Researcher: The target is a DUF2577 domain-containing protein, and the binder is an antibody Fv directed at a patch of its strands and loops.

Target: MAGEQLIKMLTERGGSDSEYSDVIYGRVISISPLKVQISNSMIIDDNFIVLGKHIGSFSMSGSLTTTEEKKGKDGEKPKTEKTTKPATFTFDNSLKVGDRVTMIRADGGQQFYLFEREGG

Starting Fv: VH: EVQLVQSGAEVKKPGESLKISCKGSGYTTDNPITGWVRQMPGKGLEWMGMIHINFGLIRYSPSFQGQVTISADKSITTAYLQWSSLKASDTAMYYCARRVVTEGASWFDPWGQGTLVTVSS VL: DIVMTQTPLSSPVTLGQPASISCRSSQSLLDDLGNNPLSWLQQRPGQPPRLLIYKGSTRASGVPDRFSGSGAGTDFTLKISRVEAEDVGVYYCMQTFKSPYTFGGGTKVEIK

Folding the sequences together gives this model.
């Protein structure tokens, strides 16, 4: 009862269908050019898709801390040693044919943002 | 059968606004995408951009980005091409065409009859 | 942008003789699915463009079999096996591989 009223109140904050974001799931069928199949009859291509910044190859700056366990000498316990260095990490989250993807569009937006892939 | 019917010819002066239309009928799917093409007098064809009428998704050619506005009215399956301030160089024939996407490939069929826009002082 | 180069600019032909129109793209149009999204359009005098060929070689519905498209990648050809009076007009190739979509400069076919 109380949960139903809360859900109703949250749902009633939305207006018309044009005021909602669309979340659309698809499957990559081509990379060059990018094509995403949404249904049997609907394919959205790179004309209407913007890739999120974590799709494809990207880098992040950070620190790498490594811990090594070294064997102690006779009568000594093992020791751990930490080293911290600046590092740049490069990730390859590039799209592949067959990937399942999630796209979202803000209300009234001209394009979809593809921001998540489920790798095959 | 899909048909595209465009609004009639226009004669305008520089600085005036204009909105021309392309009404589609006979669609068998809920996925109409309409492109706009310019043909200057005696010249070839130039792709201006396209709109997915049902979702309002728009792609402009870089040459026309900011020069025209593409829009649609989903309730009457109509795409629009609009100028806020016409120039004499906008004098041209304007065609709309339906983008077909099948098996991951696309092409444009059918084409509208054209709208002649004449801008002169 | 993909530049589409079309030759010849003008093709005067005798009725019943063949015509051949070439279209070359500045980069390959072959996509990952094996398609070549290259179309041929006919524009008769005073008329809108009409689709003849799509995907490089597939004839559109209602197009006579005297029209044929061939080629792949960067080089495409439209052939008219026996030119008829109704074939007079300007022919354009169009790529829909990558935005912005682009056209060839056109080839005027006329009867001599």

What does the site offer?

Modeller: It has a hydrophobic area around Met42 and Phe48, polar Asp45 and Asn47, and a stretch from Ser30 to the positively charged Lys35. All structures and binding effects here are computed, not measured. Binder residues are marked heavy or light and numbered sequentially along each chain, not by an antibody scheme.

Researcher: Heavy Gly104, in CDR-H3, hydrogen-bonds through its backbone to target Lys35. What does G104D do?

Modeller: Computed binding goes up, and this mutant becomes the working design. Asp104 only grazes Lys35. Heavy Thr29 and Asp30 now reach target Ser41, and heavy His52 meets target Phe48, while the light chain loses its salt bridge to Lys35 and its packing against target Ser30. Replacing flexible glycine may reshape the loop and shift the pose.

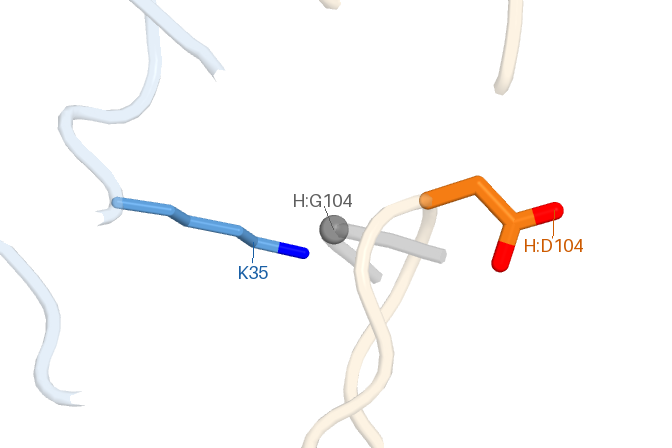
Heavy G104D near target Lys35, with the old binder laid onto the new pose, the old residue gray, the new orange and the target blue. Throughout, dashed lines are the polar contacts of just the one model drawn; a bond that most other predictions lack is treated as absent in the text.

Researcher: Light Asp31, in CDR-L1, now rests against target Pro33. What about D31S?

Modeller: It is predicted to be neutral and is not kept. Serine just brushes target Ser32 and Pro33, so the aspartate's packing probably contributes little.

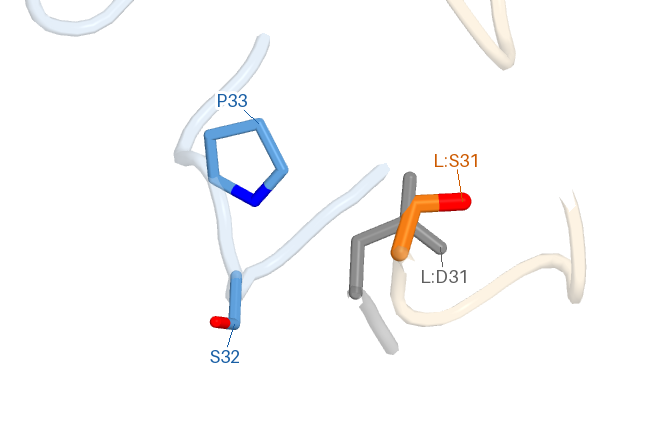
Light D31S beside target Ser32 and Pro33.

Researcher: Heavy Arg59 lies against target Asn47 and Phe48, and light Ser99 skims Asn47. How does heavy R59Q + light S99E fare?

Modeller: Computed binding goes down sharply, and the pair is dropped. There is no reliable pose to interpret. Losing arginine's packing could hurt, as could a more negative surface facing target Asp45 and Asp46, but neither mutation can be singled out.

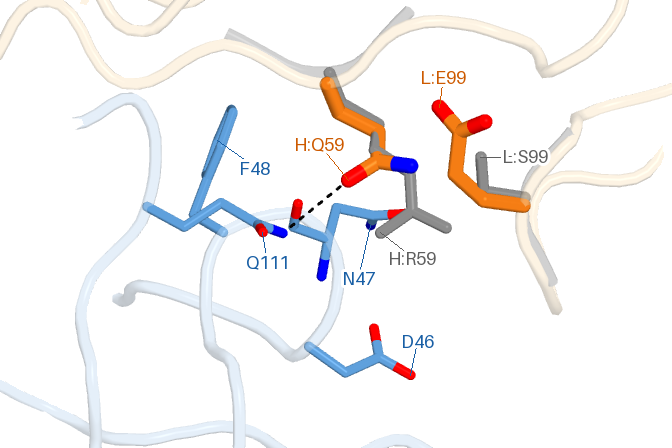
Heavy R59Q + light S99E with target Asp46, Asn47, Phe48 and Gln111.

Researcher: Heavy Ile58, in CDR-H2, contacts target Gln110, and their backbones share a hydrogen bond. What happens with I58T?

Modeller: The calculation has no preference, so isoleucine stays. Threonine keeps the backbone bond and trades the packing for another hydrogen bond to Gln110. The backbone pairing may be what matters here.

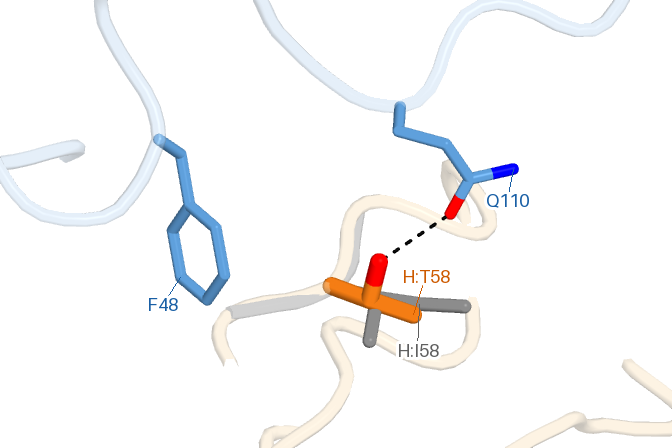
Heavy I58T with target Phe48 and Gln110.

Researcher: And heavy T29N, in CDR-H1, where threonine leans on target Ser41?

Modeller: Computed binding holds steady, and the working design is unchanged. Asparagine makes the same contact, so either small polar residue seems to serve, even though heavy Asp30 loses its hydrogen bond to Ser41.

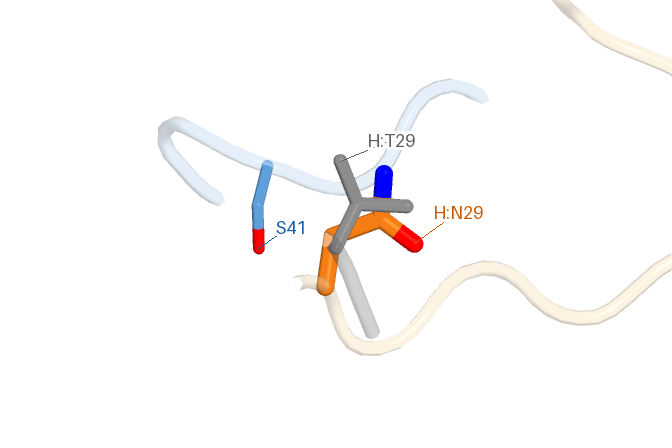
Heavy T29N next to target Ser41.

Researcher: Light Tyr101, in CDR-L3, hydrogen-bonds to target Asn47. What follows from Y101I?

Modeller: This mutant is predicted to be neutral and is set aside. Isoleucine makes no lasting target contact, which suggests that the tyrosine's hydrogen bond is dispensable.

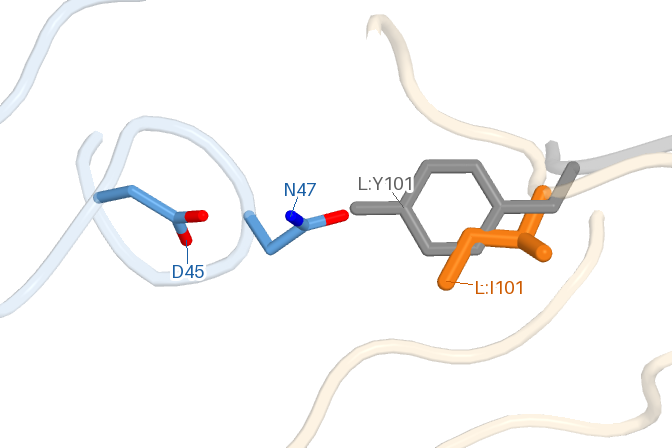
Light Y101I with target Asp45 and Asn47.

Researcher: Light Asp31 touches target Pro33, while light Pro37 has no stable contact. What does light D31S + P37Y give?

Modeller: The pair is favored by the calculation, and both mutations enter the working design. Tyr37 lies against target Pro33 and Lys35 and hydrogen-bonds to the lysine, while Ser31 hardly reaches the target. Since D31S alone is neutral, P37Y probably supplies the gain. That could reflect the removal of proline's backbone constraint on CDR-L1 as much as the new contacts.

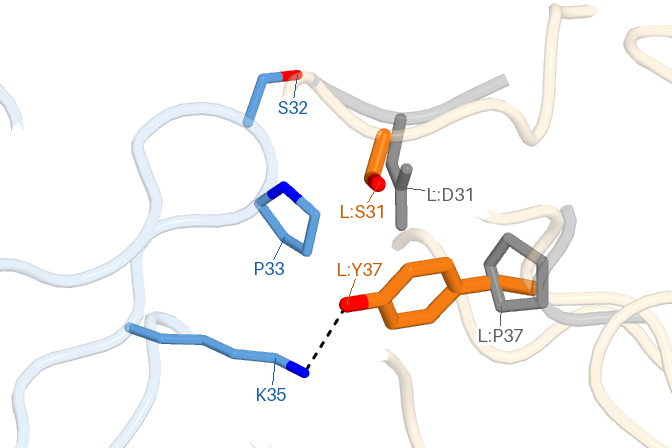
Light D31S + P37Y with target Ser32, Pro33 and Lys35.

Researcher: Heavy Arg99 forms a salt bridge with target Asp45, and heavy Asp104 grazes target Lys35. What about heavy R99G + D104H?

Modeller: Computed binding stays about level, so neither is adopted. Gly99 has no steady target contact and His104 remains marginal, but heavy Val101 and Ser106 pick up Lys35. Either the salt bridge is worth little, or the other changes offset its loss.

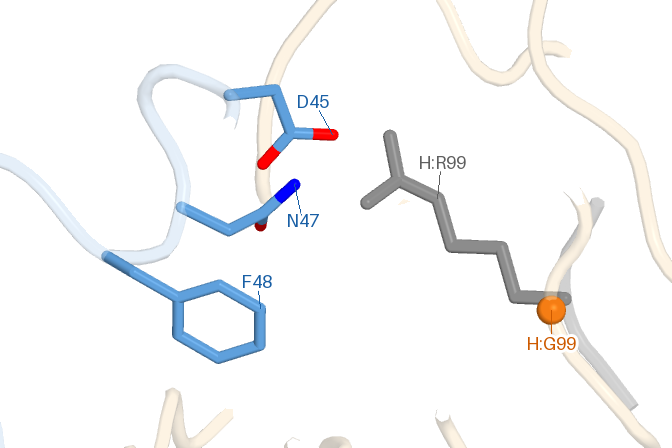
Heavy R99G with target Asp45, Asn47 and Phe48.

Researcher: Heavy Thr29 meets target Ser41, and light Asp32 packs and hydrogen-bonds along target Ser30, Ile31 and Ser32. How does heavy T29S + light D32S compare?

Modeller: It is predicted to be neutral and is not carried forward. Heavy Ser29 scarcely reaches Ser41. Light Ser32 lets go of target Ser30 but keeps the bonds to the backbone of target Ile31 and Ser32, which may be enough.

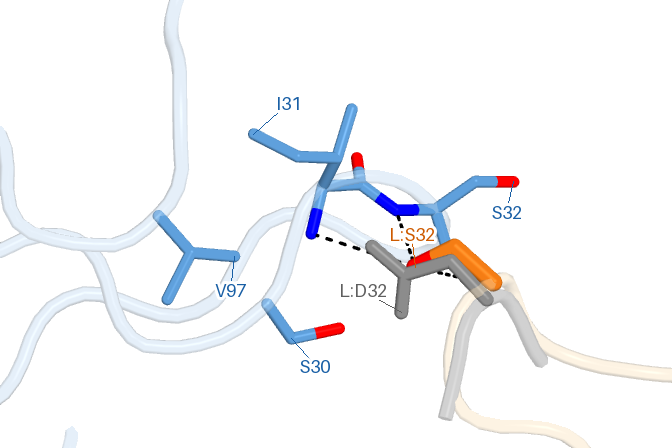
Light D32S with target Ser30, Ile31, Ser32 and Val97.

Researcher: Light Tyr37 sits against target Pro33 and Lys35, with a hydrogen bond to the latter. What does Y37R do?

Modeller: It is predicted to be strongly deleterious, so tyrosine stays. Arginine places a positive charge close to Lys35, and repulsion is the likely cause. Light Asp32 also loses its packing against target Ser30, and heavy Arg59 loses a bond to the backbone of target Asn47.

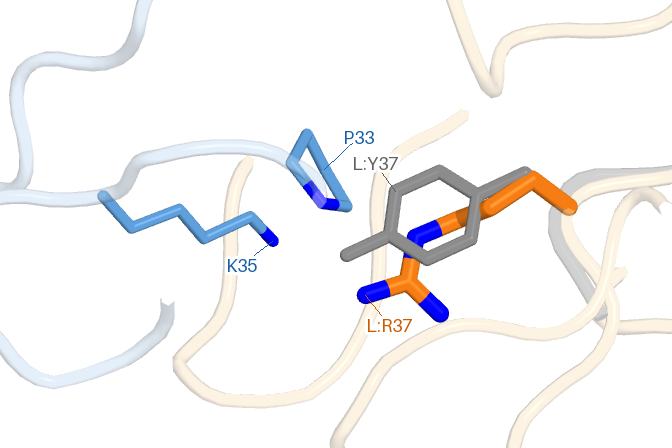
Light Y37R near target Pro33 and Lys35.

Researcher: What about heavy R99Y, replacing the CDR-H3 arginine that pairs with target Asp45?

Modeller: Computed binding goes up, and Tyr99 joins the working design. It both hydrogen-bonds to Asp45 and packs against it. Elsewhere, heavy Asn31 bonds to the backbone of target Ile43, heavy Ile58 bonds to target Gln111, and heavy Val101 meets target Lys35. The ring may fill this space better than a flexible arginine while still giving the aspartate a polar partner.

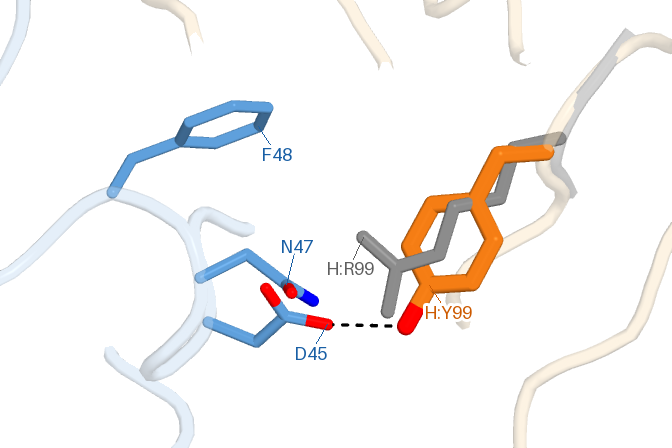
Heavy R99Y with target Asp45, Asn47 and Phe48.

Researcher: Light Tyr37 still contacts target Pro33 and Lys35. How does Y37N fare?

Modeller: The calculation rates it about equal, and tyrosine is retained. Asparagine makes no persistent target contact, so the ring's contacts do not explain the earlier gain well. Having neither proline nor a positive charge here may matter more.

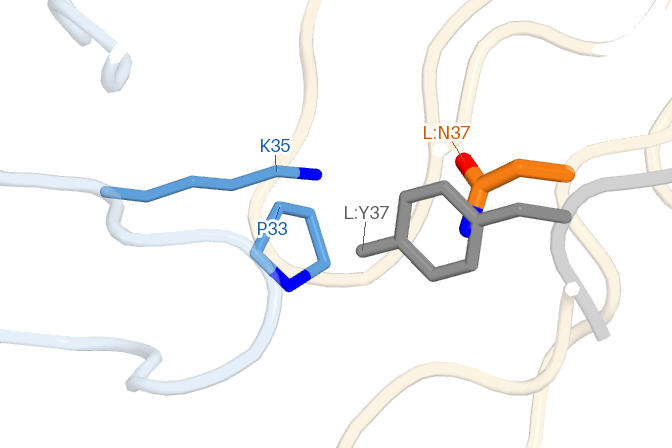
Light Y37N near target Pro33 and Lys35.

Researcher: Heavy Asp104 and light Ser99 only brush target Lys35 and Asn47, respectively. What comes of heavy D104S + light S99G?

Modeller: Computed binding hardly moves, and the pair is left out. Both new residues remain at the fringe of the interface. This fits the idea that heavy position 104 benefits from having a side chain, whatever its charge.

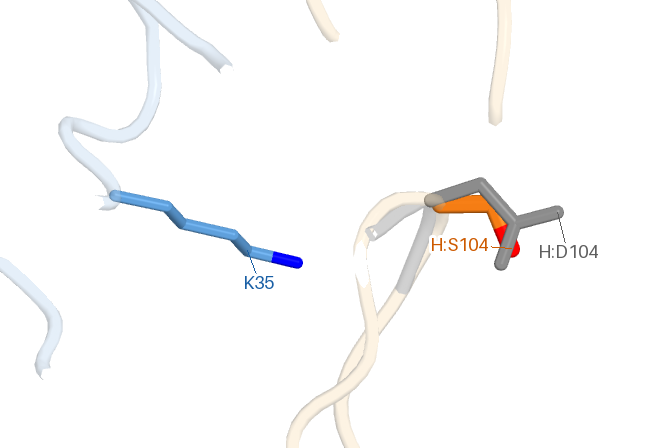
Heavy D104S near target Lys35.

Researcher: Heavy His52, in CDR-H2, rests on target Phe48. And H52E?

Modeller: That mutation is predicted to be neutral, so histidine remains. Glutamate touches both Phe48 and target Met42, but the cost of placing a charge beside hydrophobic residues may cancel the added contact.

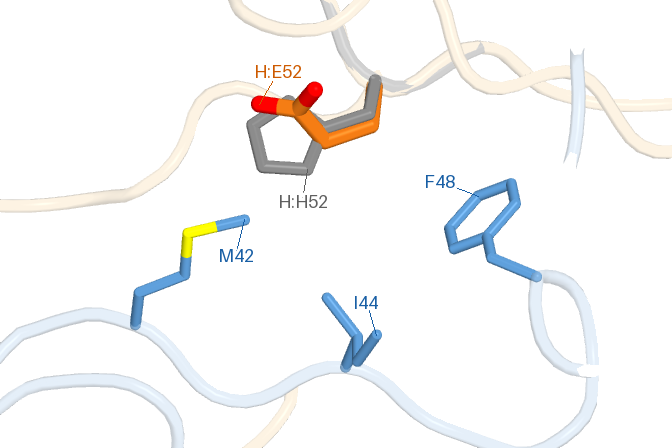
Heavy H52E with target Met42, Ile44 and Phe48.

Researcher: What does light Y101N do, given the tyrosine's hydrogen bond to target Asn47?

Modeller: It is neither favored nor disfavored, and the working design stands. Asparagine makes only glancing contact with Asn47. As with isoleucine, losing the bond appears to cost little.

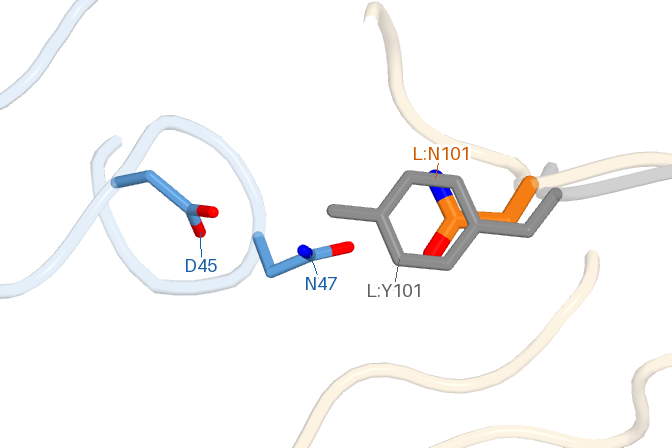
Light Y101N with target Asp45 and Asn47.

Researcher: Light Phe97, in CDR-L3, covers target Ser32 and Pro33. What about F97I?

Modeller: Computed binding is essentially unchanged, and phenylalanine stays. Isoleucine gives up Ser32 but still meets Pro33, so a smaller hydrophobic side chain seems sufficient.

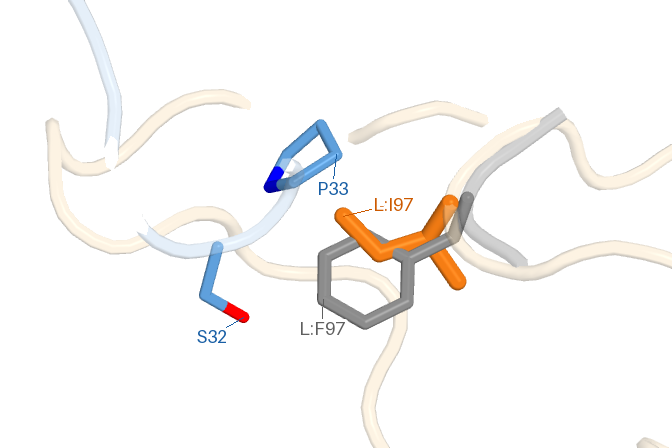
Light F97I beside target Ser32 and Pro33.

Researcher: Which design comes out best overall?

Modeller: The one carrying heavy G104D + R99Y and light D31S + P37Y. Its computed binding is far better than that of the starting Fv, and its interface is predicted with moderate confidence.

Its sequence is: VH: EVQLVQSGAEVKKPGESLKISCKGSGYTTDNPITGWVRQMPGKGLEWMGMIHINFGLIRYSPSFQGQVTISADKSITTAYLQWSSLKASDTAMYYCARYVVTEDASWFDPWGQGTLVTVSS VL: DIVMTQTPLSSPVTLGQPASISCRSSQSLLSDLGNNYLSWLQQRPGQPPRLLIYKGSTRASGVPDRFSGSGAGTDFTLKISRVEAEDVGVYYCMQTFKSPYTFGGGTKVEIK

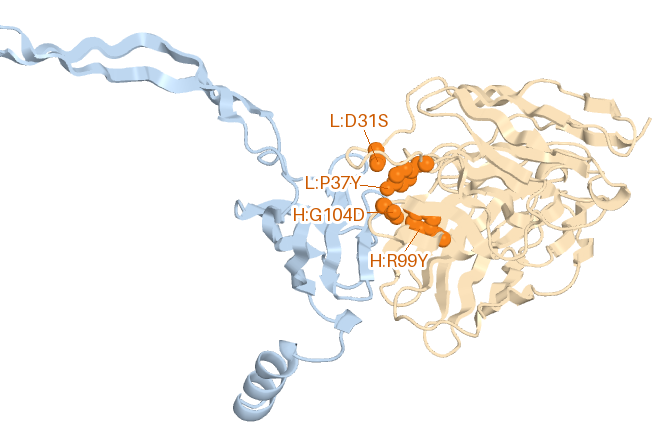
The whole final complex, with the target pale blue, the binder pale orange and the side chains that differ from the start as orange spheres.

Researcher: So what does this target want from a binder?

Modeller: The predictions favor a design whose heavy chain covers the hydrophobic area, with heavy Ile33, Met50 and Leu57 on target Phe48 and heavy Phe55 on target Met42, although no mutant probes those positions. Backbone hydrogen bonds join heavy position 58 to target Gln110 and light position 32 to target Ser32, and both survive a change of side chain.

In CDR-H3, the calculation prefers tyrosine to arginine at heavy 99, facing target Asp45, and apparently something other than glycine at heavy 104. At light 37 it favors an uncharged residue such as tyrosine or asparagine. Light 97 accepts either phenylalanine or isoleucine against target Pro33, and light 101 is permissive.

The predictions argue against a positive charge at light 37 beside target Lys35, and probably against proline there. They also disfavor combining glutamine at heavy 59 with glutamate at light 99, near target Asn47.